Client: What is the target, and where does the binder sit?

Consultant: It is a protein adenylyltransferase. The binder, a nanobody, is modelled against a hydrophobic helix face and a neighbouring acidic patch. Every structure and verdict on binding here comes from computation, not experiment.

Client: Here is the target: MATEDISTRLAQLKPKLEQEYPISELGIFGSYARGEQQPDSDLDILVAFDKPVTLFDLVRLENELTEELGIEVDLVTKDSLKPRVESRVRDDLVML

And the starting nanobody: QVQLVESGGGLVQAGGSLRLSCAASGSLSDIWYRGWYRQAPGKQRELVAAIIDDDRIIYADSVKGRFTLSRDNAKNTVYLQMNSLKPEDTAVYYCNVRMDRKYWGQGTQVTVSS

This is the structural model for those sequences.
Amino acid sequence: MATEDISTRLAQLKPKLEQEYPISELGIFGSYARGEQQPDSDLDILVAFDKPVTLFDLVRLENELTEELGIEVDLVTKDSLKPRVESRVRDDLVML
Amino acid sequence: QVQLVESGGGLVQAGGSLRLSCAASGSLSDIWYRGWYRQAPGKQRELVAAIIDDDRIIYADSVKGRFTLSRDNAKNTVYLQMNSLKPEDTAVYYCNVRMDRKYWGQGTQVTVSS
Repeated sequence: MATEDISTRLAQLKPKLEQEYPISELGIFGSYARGEQQPDSDLDILVAFDKPVTLFDLVRLENELTEELGIEVDLVTKDSLKPRVESRVRDDLVML
Repeated sequence: QVQLVESGGGLVQAGGSLRLSCAASGSLSDIWYRGWYRQAPGKQRELVAAIIDDDRIIYADSVKGRFTLSRDNAKNTVYLQMNSLKPEDTAVYYCNVRMDRKYWGQGTQVTVSS
């Protein structure tokens, strides 16, 4: 699936997700943001929340996105970025 | 370049026990998340248990008191001890490890007969 198609699909899902989760930011990074994805590439999504969420909320959201998009989603929170992930996000983030 | 191998699944009667293992190999770096997920037919994949930063263990409510997550860092192996198994625990169990990105094993079937 092309990067533009993913961004469009995710933007269409965003209002529904915001009703279910306290999402304040949503973006794509990694190979999909660069247009370098392979058929088996994970879709890297950055999320921020304006209220605390649990690990189970994050996993549920990650699973929901995977189901809706048909691509394995790797959901990363802005508040808990690891140094290795921070460099990936810094270079190629596309906000929705 | 990272491989996860699950083992220990099988068929067991309700009330029985199984111990799952997940051995990680390859280009391993700082693993910060070790988890077990499961997926039953027609259901969404769900988190069962996870170890975060080697010191916090979290269990799904449905398995608390019955399942125990542990690790052997020298072997890069995580274990899930499953006691008092119920038919609703029937699923494919997947190991998940997170480092620079997310890695999955191929899954091991657990079937609990009534």

How do they meet?

Consultant: Numbering each chain sequentially, binder Tyr33, Tyr37, Leu47, Ile58 and Ala60 cover target Leu55, Phe56 and Val59. Binder Arg45, Arg98 and Lys102 face the target's acidic Glu62, Glu72 and Asp74.

Client: What does the mutation Y33K do?

Consultant: Binder Tyr33, in CDR1, rests against target Leu55. With lysine, predicted binding is far weaker, and the nanobody has no reliable placement. A charge probably suits this hydrophobic spot poorly.

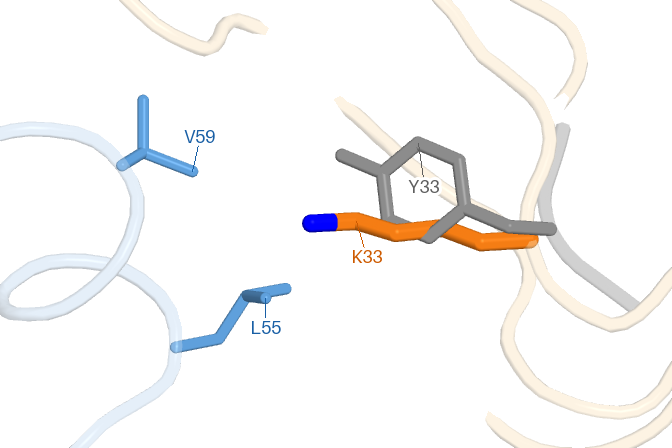
Y33K overlaid on the earlier pose, with the old side chain gray, the new one orange, and target Leu55 and Val59 blue. Only one of the repeated predictions is pictured each time, with dashes for its possible hydrogen bonds; some don't hold up in repeat predictions, and the text doesn't count them.

Client: And D53Y+I58Y+D100Q+R101V?

Consultant: In CDR2, Asp53 has no steady partner and Ile58 touches target Leu55 and Phe56. In CDR3, the Asp100 backbone hydrogen-bonds to target Arg88, while Arg101 grazes the target. The modelled interface deteriorates sharply. No dependable pose emerges, and no single mutation can be blamed.

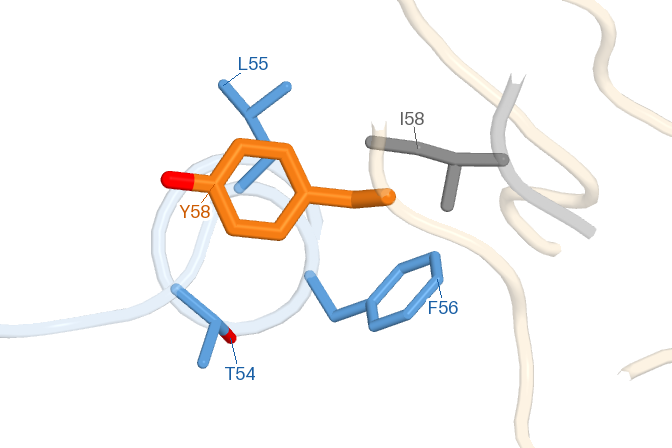
I58Y with target Thr54, Leu55 and Phe56.

Client: What about S29N+A50T+R98Q+K102R?

Consultant: Binder Ser29 and Ala50 make little contact. In CDR3, Arg98 forms a salt bridge with target Glu62, and Lys102 with Glu62 and Glu72. Predicted binding is about the same, so the starting design stays. Gln98 loses its bridge, but Arg102 pairs with target Glu62 and Asp74, and binder Asp30 with target Arg84. Gains may offset losses.

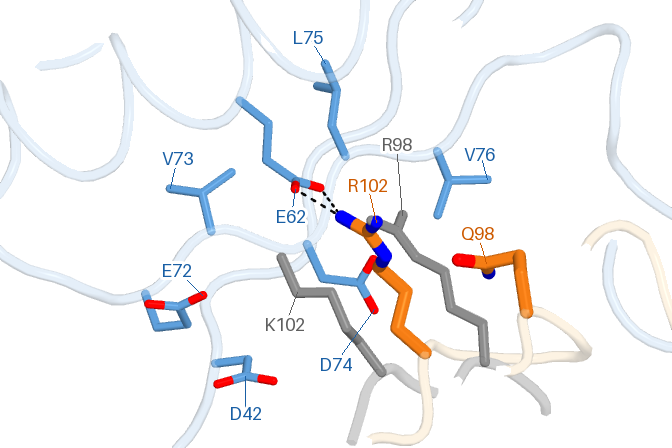
K102R and R98Q with target Glu62, Glu72 and Asp74.

Client: How does I58E fare?

Consultant: Binder Ile58 lies against target Leu55 and Phe56. Predicted binding is stronger, making this variant the best design so far. Glutamate keeps those contacts, adds target Thr54 and hydrogen-bonds to the Leu55 backbone, a plausible anchor. The pose shifts: CDR1 gains contacts with target Val76, Ser80 and Lys82, while binder Arg45 loses its links to target Asn63 and Glu72.

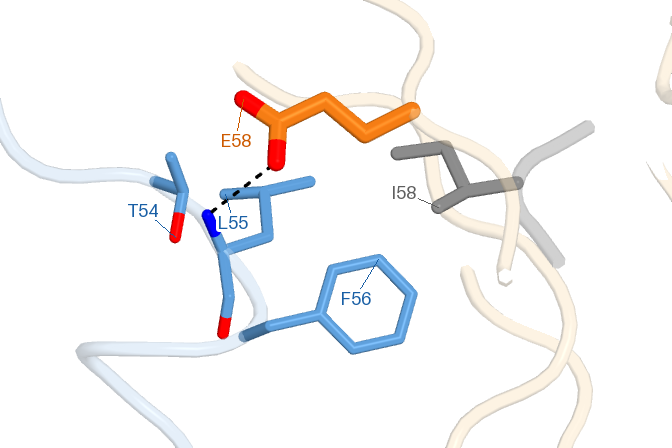
I58E with target Thr54, Leu55 and Phe56.

Client: Building on that, what does E58V do?

Consultant: It replaces the glutamate bonded to the target's Leu55 backbone, and the modelled interface deteriorates. Valine only brushes Leu55, the pose moves, and the recent CDR1 contacts disappear. Its side chain cannot accept a hydrogen bond, which likely matters.

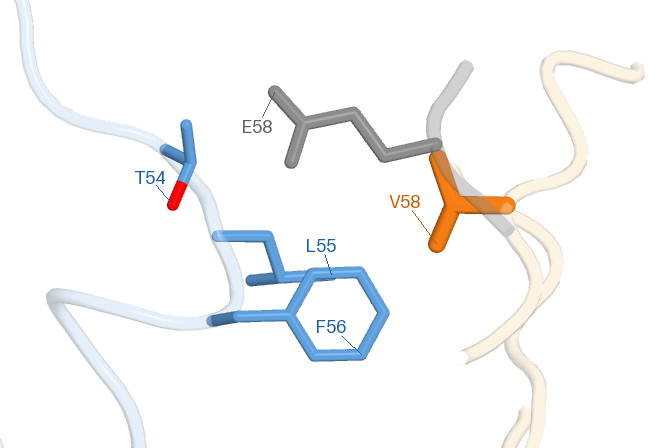
E58V with target Thr54, Leu55 and Phe56.

Client: And D30L?

Consultant: Asp30, in CDR1, sits against target Lys82. Leucine gives weaker predicted binding. It finds no lasting contact, and binder Trp32 leaves target Val76. A hydrophobic group presumably offers little to this basic stretch.

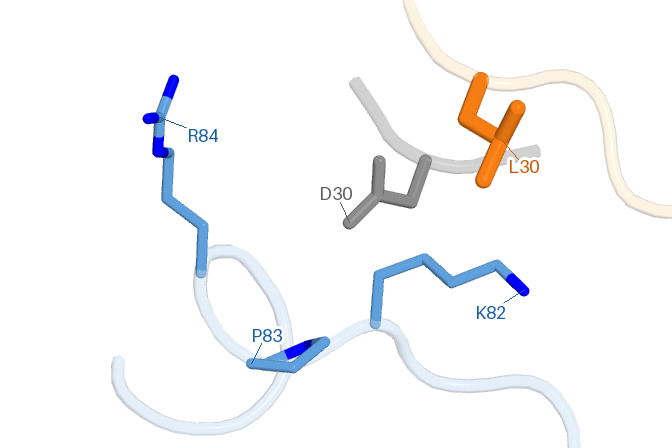
D30L with target Lys82, Pro83 and Arg84.

Client: What happens with D53N+Y59F+D100E+R101W?

Consultant: Binder Asp53 now hydrogen-bonds to target Ser80, while Tyr59, Asp100 and Arg101 only skim the target. Predicted binding is much weaker. Without a trustworthy pose, the contacts cannot say why.

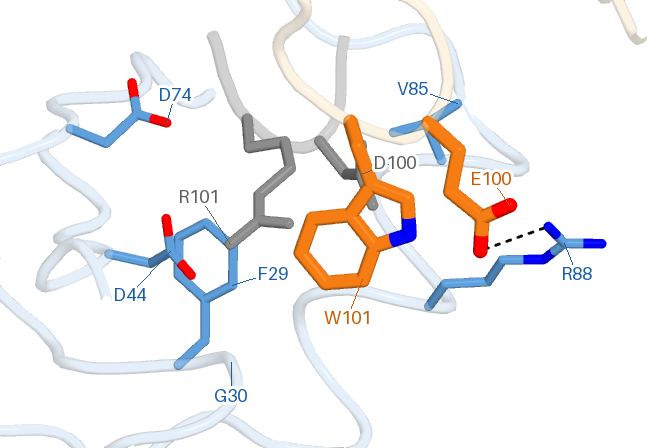
D100E and R101W with target Asp44, Asp74, Val85 and Arg88.

Client: And with R56M+E58K+Y59K+K102N?

Consultant: Binder Arg56 and Glu58 bond to the target backbone at Val53 and Leu55, Tyr59 grazes target Phe56, and Lys102 pairs with target Glu62 and Glu72. The modelled interface deteriorates greatly, leaving the placement uncertain. Reversing the charge at 58 and removing it at 102 are plausible causes, though neither is isolated.

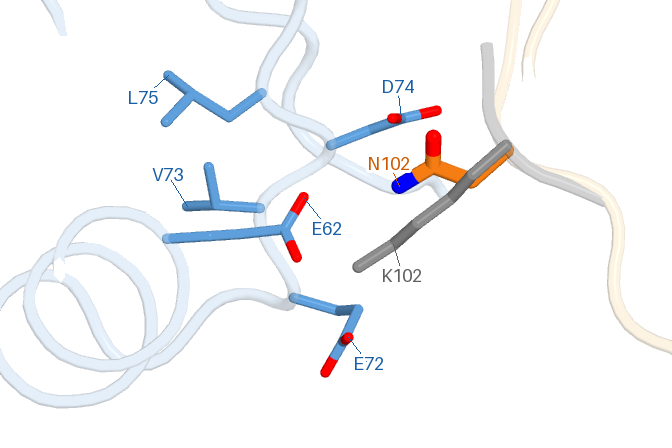
K102N overlaid on the earlier pose, with target Glu62, Glu72 and Asp74.

Client: What about D30E?

Consultant: Binder Asp30 touches target Lys82. Lengthening it leaves predicted binding essentially unchanged, so aspartate stays. Glu30 forms a salt bridge with target Arg84 instead, apparently trading one basic neighbour for another.

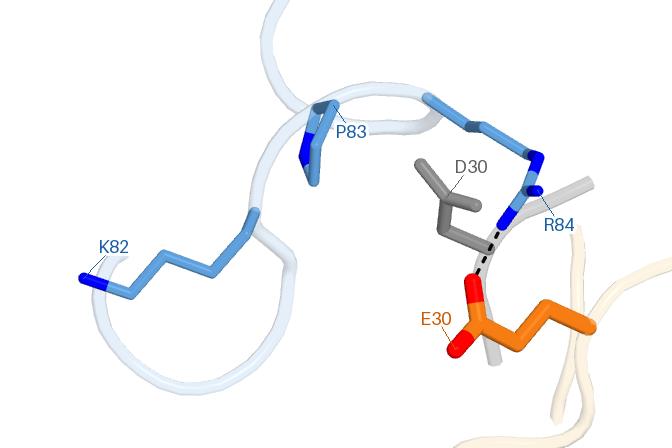
D30E with target Lys82, Pro83 and Arg84.

Client: And D30F?

Consultant: The same aspartate beside target Lys82 becomes aromatic, and predicted binding is weaker. Like leucine, phenylalanine settles against nothing, suggesting that charge matters more than bulk here.

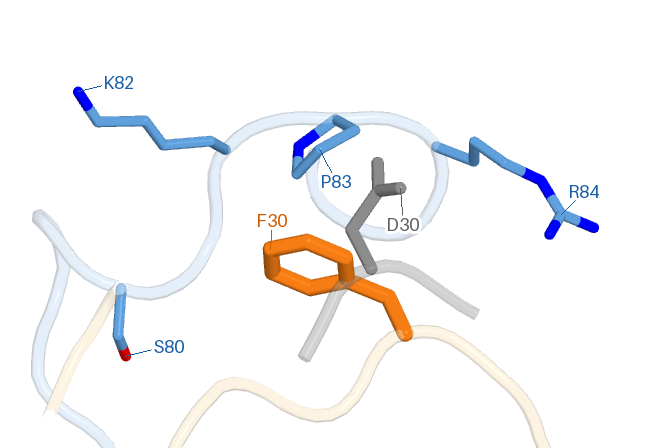
D30F with target Ser80, Lys82, Pro83 and Arg84.

Client: What does E58D do?

Consultant: Binder Glu58 spans target Thr54, Leu55 and Phe56. With the shorter acid, the modelled interface deteriorates. Asp58 still touches Leu55, but the backbone hydrogen bond is gone and the pose shifts. Charge alone seems insufficient without glutamate's reach.

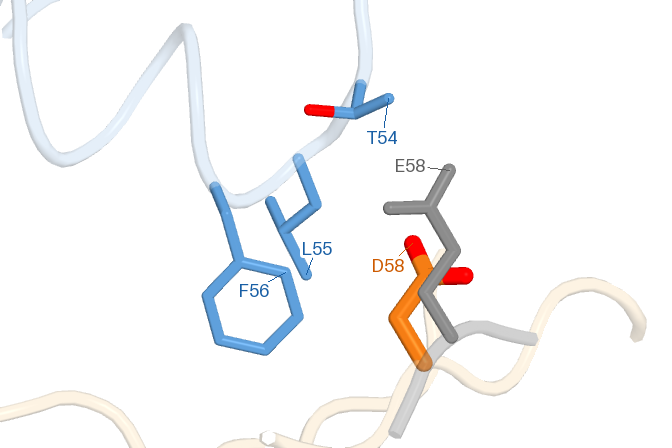
E58D with target Thr54, Leu55 and Phe56.

Client: How about D100E alone?

Consultant: Binder Asp100 has only glancing contact with target Asp44, Val85 and Arg88. Predicted binding holds about level, and the mutation is not kept. Glu100 is similarly peripheral, which may explain the tolerance.

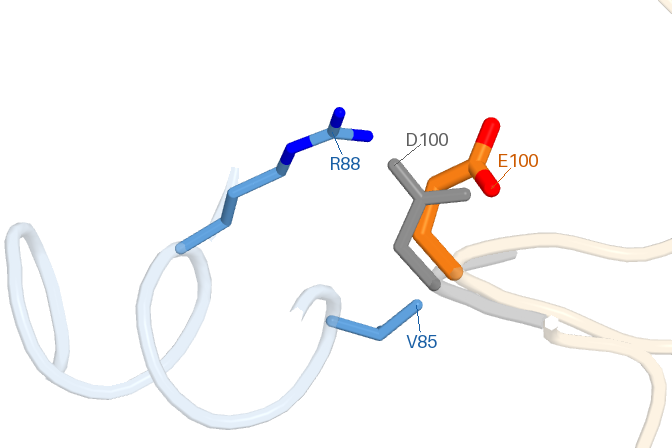
D100E with target Val85 and Arg88.

Client: And W32N?

Consultant: Trp32, in CDR1, leans on target Val76 and Ser80. The modelled interface improves, so Asn32 joins Glu58 in the best design so far. Asparagine hydrogen-bonds to the target's Ser80 backbone and touches Lys82, while binder Arg98 switches from target Glu62 to Asp74. The new bond to this loop may outweigh the lost ring contact.

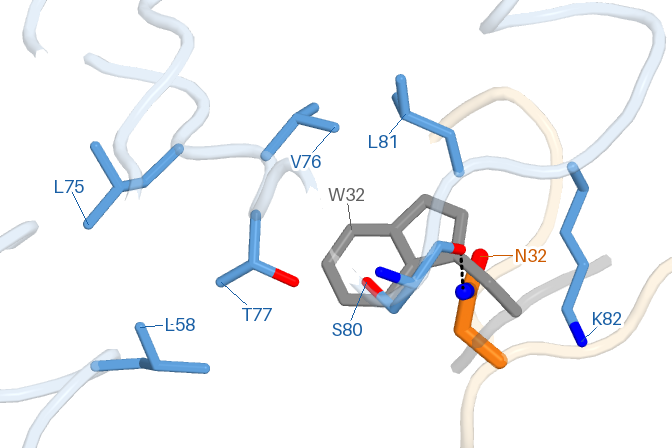
W32N with target Val76, Ser80 and Lys82.

Client: What comes of R98F?

Consultant: Binder Arg98 has that salt bridge with target Asp74. Predicted binding is weaker with phenylalanine. The ring meets target Val76, and binder Asn32 loses its bond to target Ser80. Hydrophobic contact apparently cannot replace a polar partner for the acid.

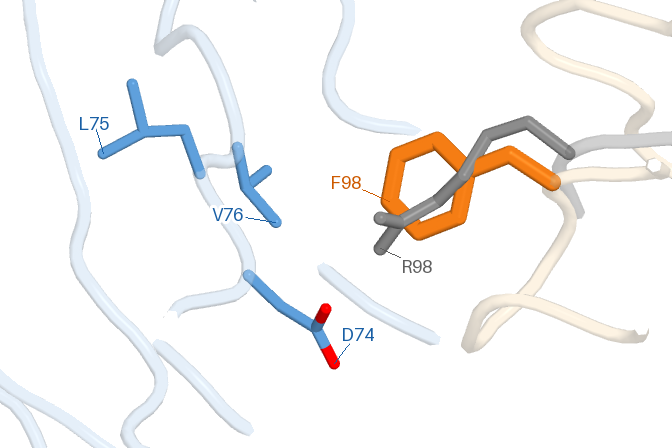
R98F with target Asp74, Leu75 and Val76.

Client: And M99L?

Consultant: Met99, in CDR3, only grazes target Val85. Predicted binding is far weaker. Leucine grazes the same residue, and contacts even appear elsewhere, so the contacts do not explain the loss.

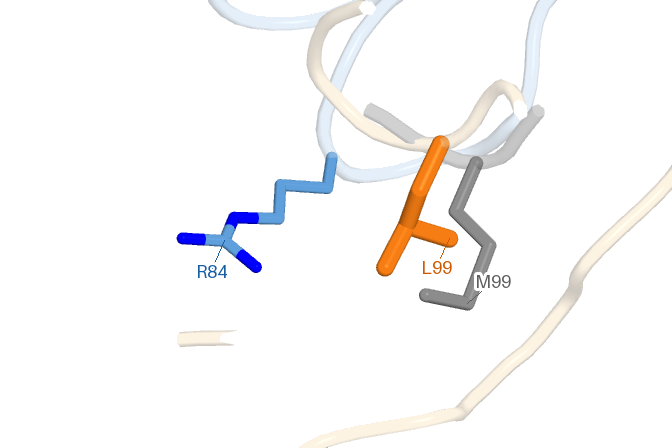
M99L with target Arg84.

Client: What about S29D?

Consultant: Ser29, in CDR1, now hydrogen-bonds to target Arg84. The modelled interface is about as good as before, and serine stays. Aspartate makes only faint contact with Arg84; charge attraction perhaps compensates for the lost bond.

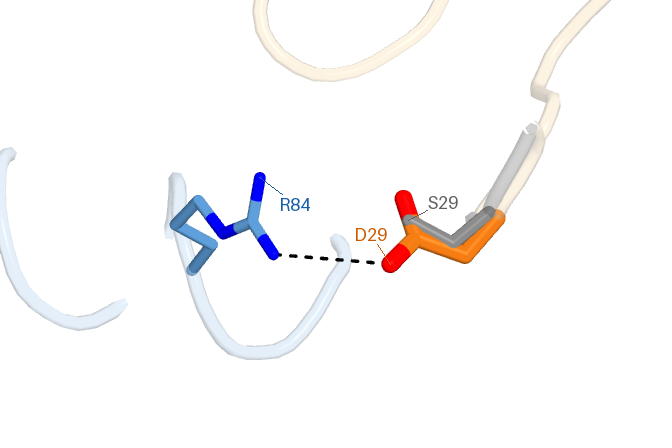
S29D with target Arg84.

Client: How does Y33L fare?

Consultant: Binder Tyr33 lies against target Leu55. The modelled interface deteriorates. Leucine retains that contact, but binder Glu58 loses target Thr54 and its bond to the Leu55 backbone. The aromatic ring may help seat the neighbouring CDR2.

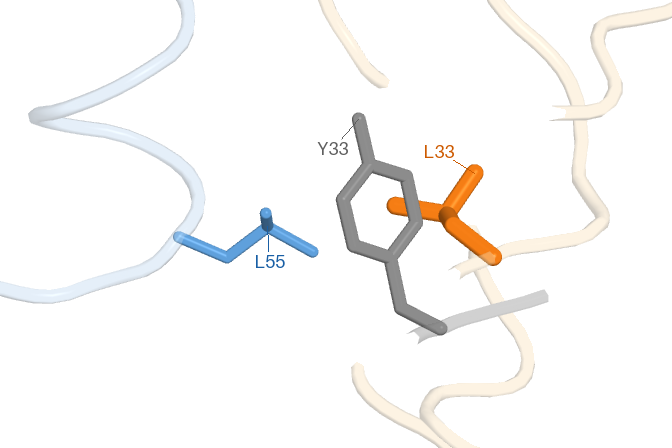
Y33L with target Leu55.

Client: And K102R alone?

Consultant: Binder Lys102 pairs with target Glu62. Arginine makes predicted binding weaker, despite salt bridges to target Asp42, Glu62, Glu72 and Asp74. The contacts offer no explanation, and more bridges need not mean a better design.

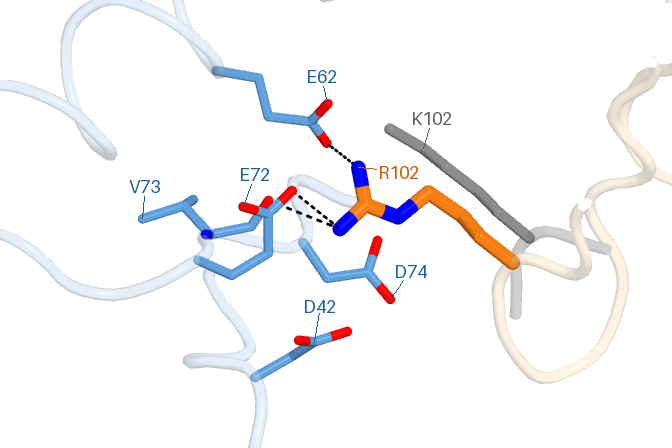
K102R with target Asp42, Glu62, Glu72 and Asp74.

Client: What about I31V+N32W+R98H+K102H?

Consultant: Binder Ile31 brushes target Lys82, Asn32 bonds to the target's Ser80 backbone, and Arg98 and Lys102 pair with target Asp74 and Glu62. Predicted binding is stronger, and all these mutations are kept. Val31 stays peripheral, while the restored Trp32 nestles among target Leu58, Val76, Thr77, Ser80 and Lys82, hydrogen-bonding to Ser80. His98 and His102 hydrogen-bond to target Asp74 and Glu62, respectively. The compact histidines may let tryptophan settle more fully than before, but the credit belongs to the combination.

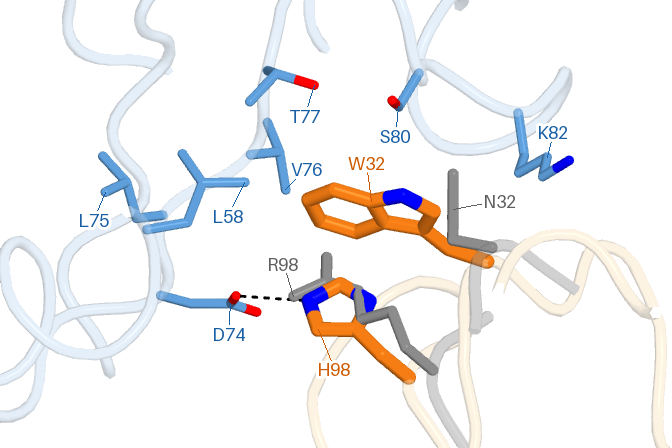
N32W and R98H with target Leu58, Asp74, Val76, Ser80 and Lys82.

Client: Which design is best overall?

Consultant: That one, carrying I31V+I58E+R98H+K102H relative to the start. Its predicted binding is far stronger than the starting nanobody's, and its interface is modelled with confidence.

Its sequence is: QVQLVESGGGLVQAGGSLRLSCAASGSLSDVWYRGWYRQAPGKQRELVAAIIDDDRIEYADSVKGRFTLSRDNAKNTVYLQMNSLKPEDTAVYYCNVHMDRHYWGQGTQVTVSS

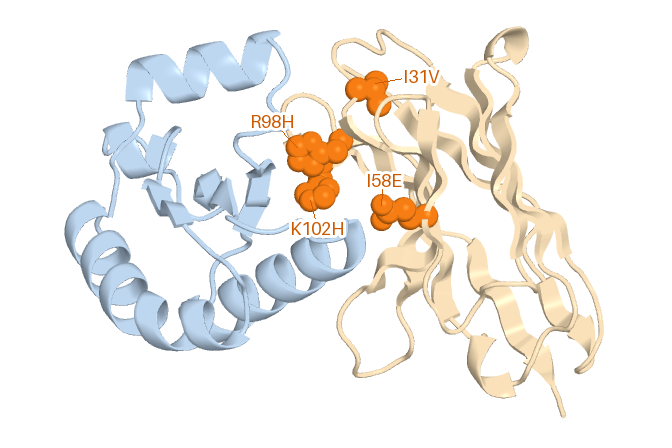
The final complex, with the target pale blue, the binder pale orange and side chains that differ from the start as orange spheres.

Client: So what does this target want from a binder?

Consultant: The predictions favor hydrophobic cover for target Leu55, Phe56 and Val59, supplied by binder Tyr33, Tyr37, Leu47, Ile52 and Ala60. Beside that cover, they favor glutamate at binder position 58, long enough to hydrogen-bond to the target backbone.

In CDR1, they favor an acid at 30, facing target Lys82 and Arg84, and a side chain at 32 that hydrogen-bonds to target Ser80: asparagine, or tryptophan in the final combination. Target Asp74 and Glu62 suit polar partners at binder positions 98 and 102, both histidines in the best design.

They argue against hydrophobic replacements at binder position 30, phenylalanine at 98, shorter side chains at 58, lysine or leucine at 33, and arginine alone at 102. They also favor keeping Met99 over leucine, however slight its contact looks.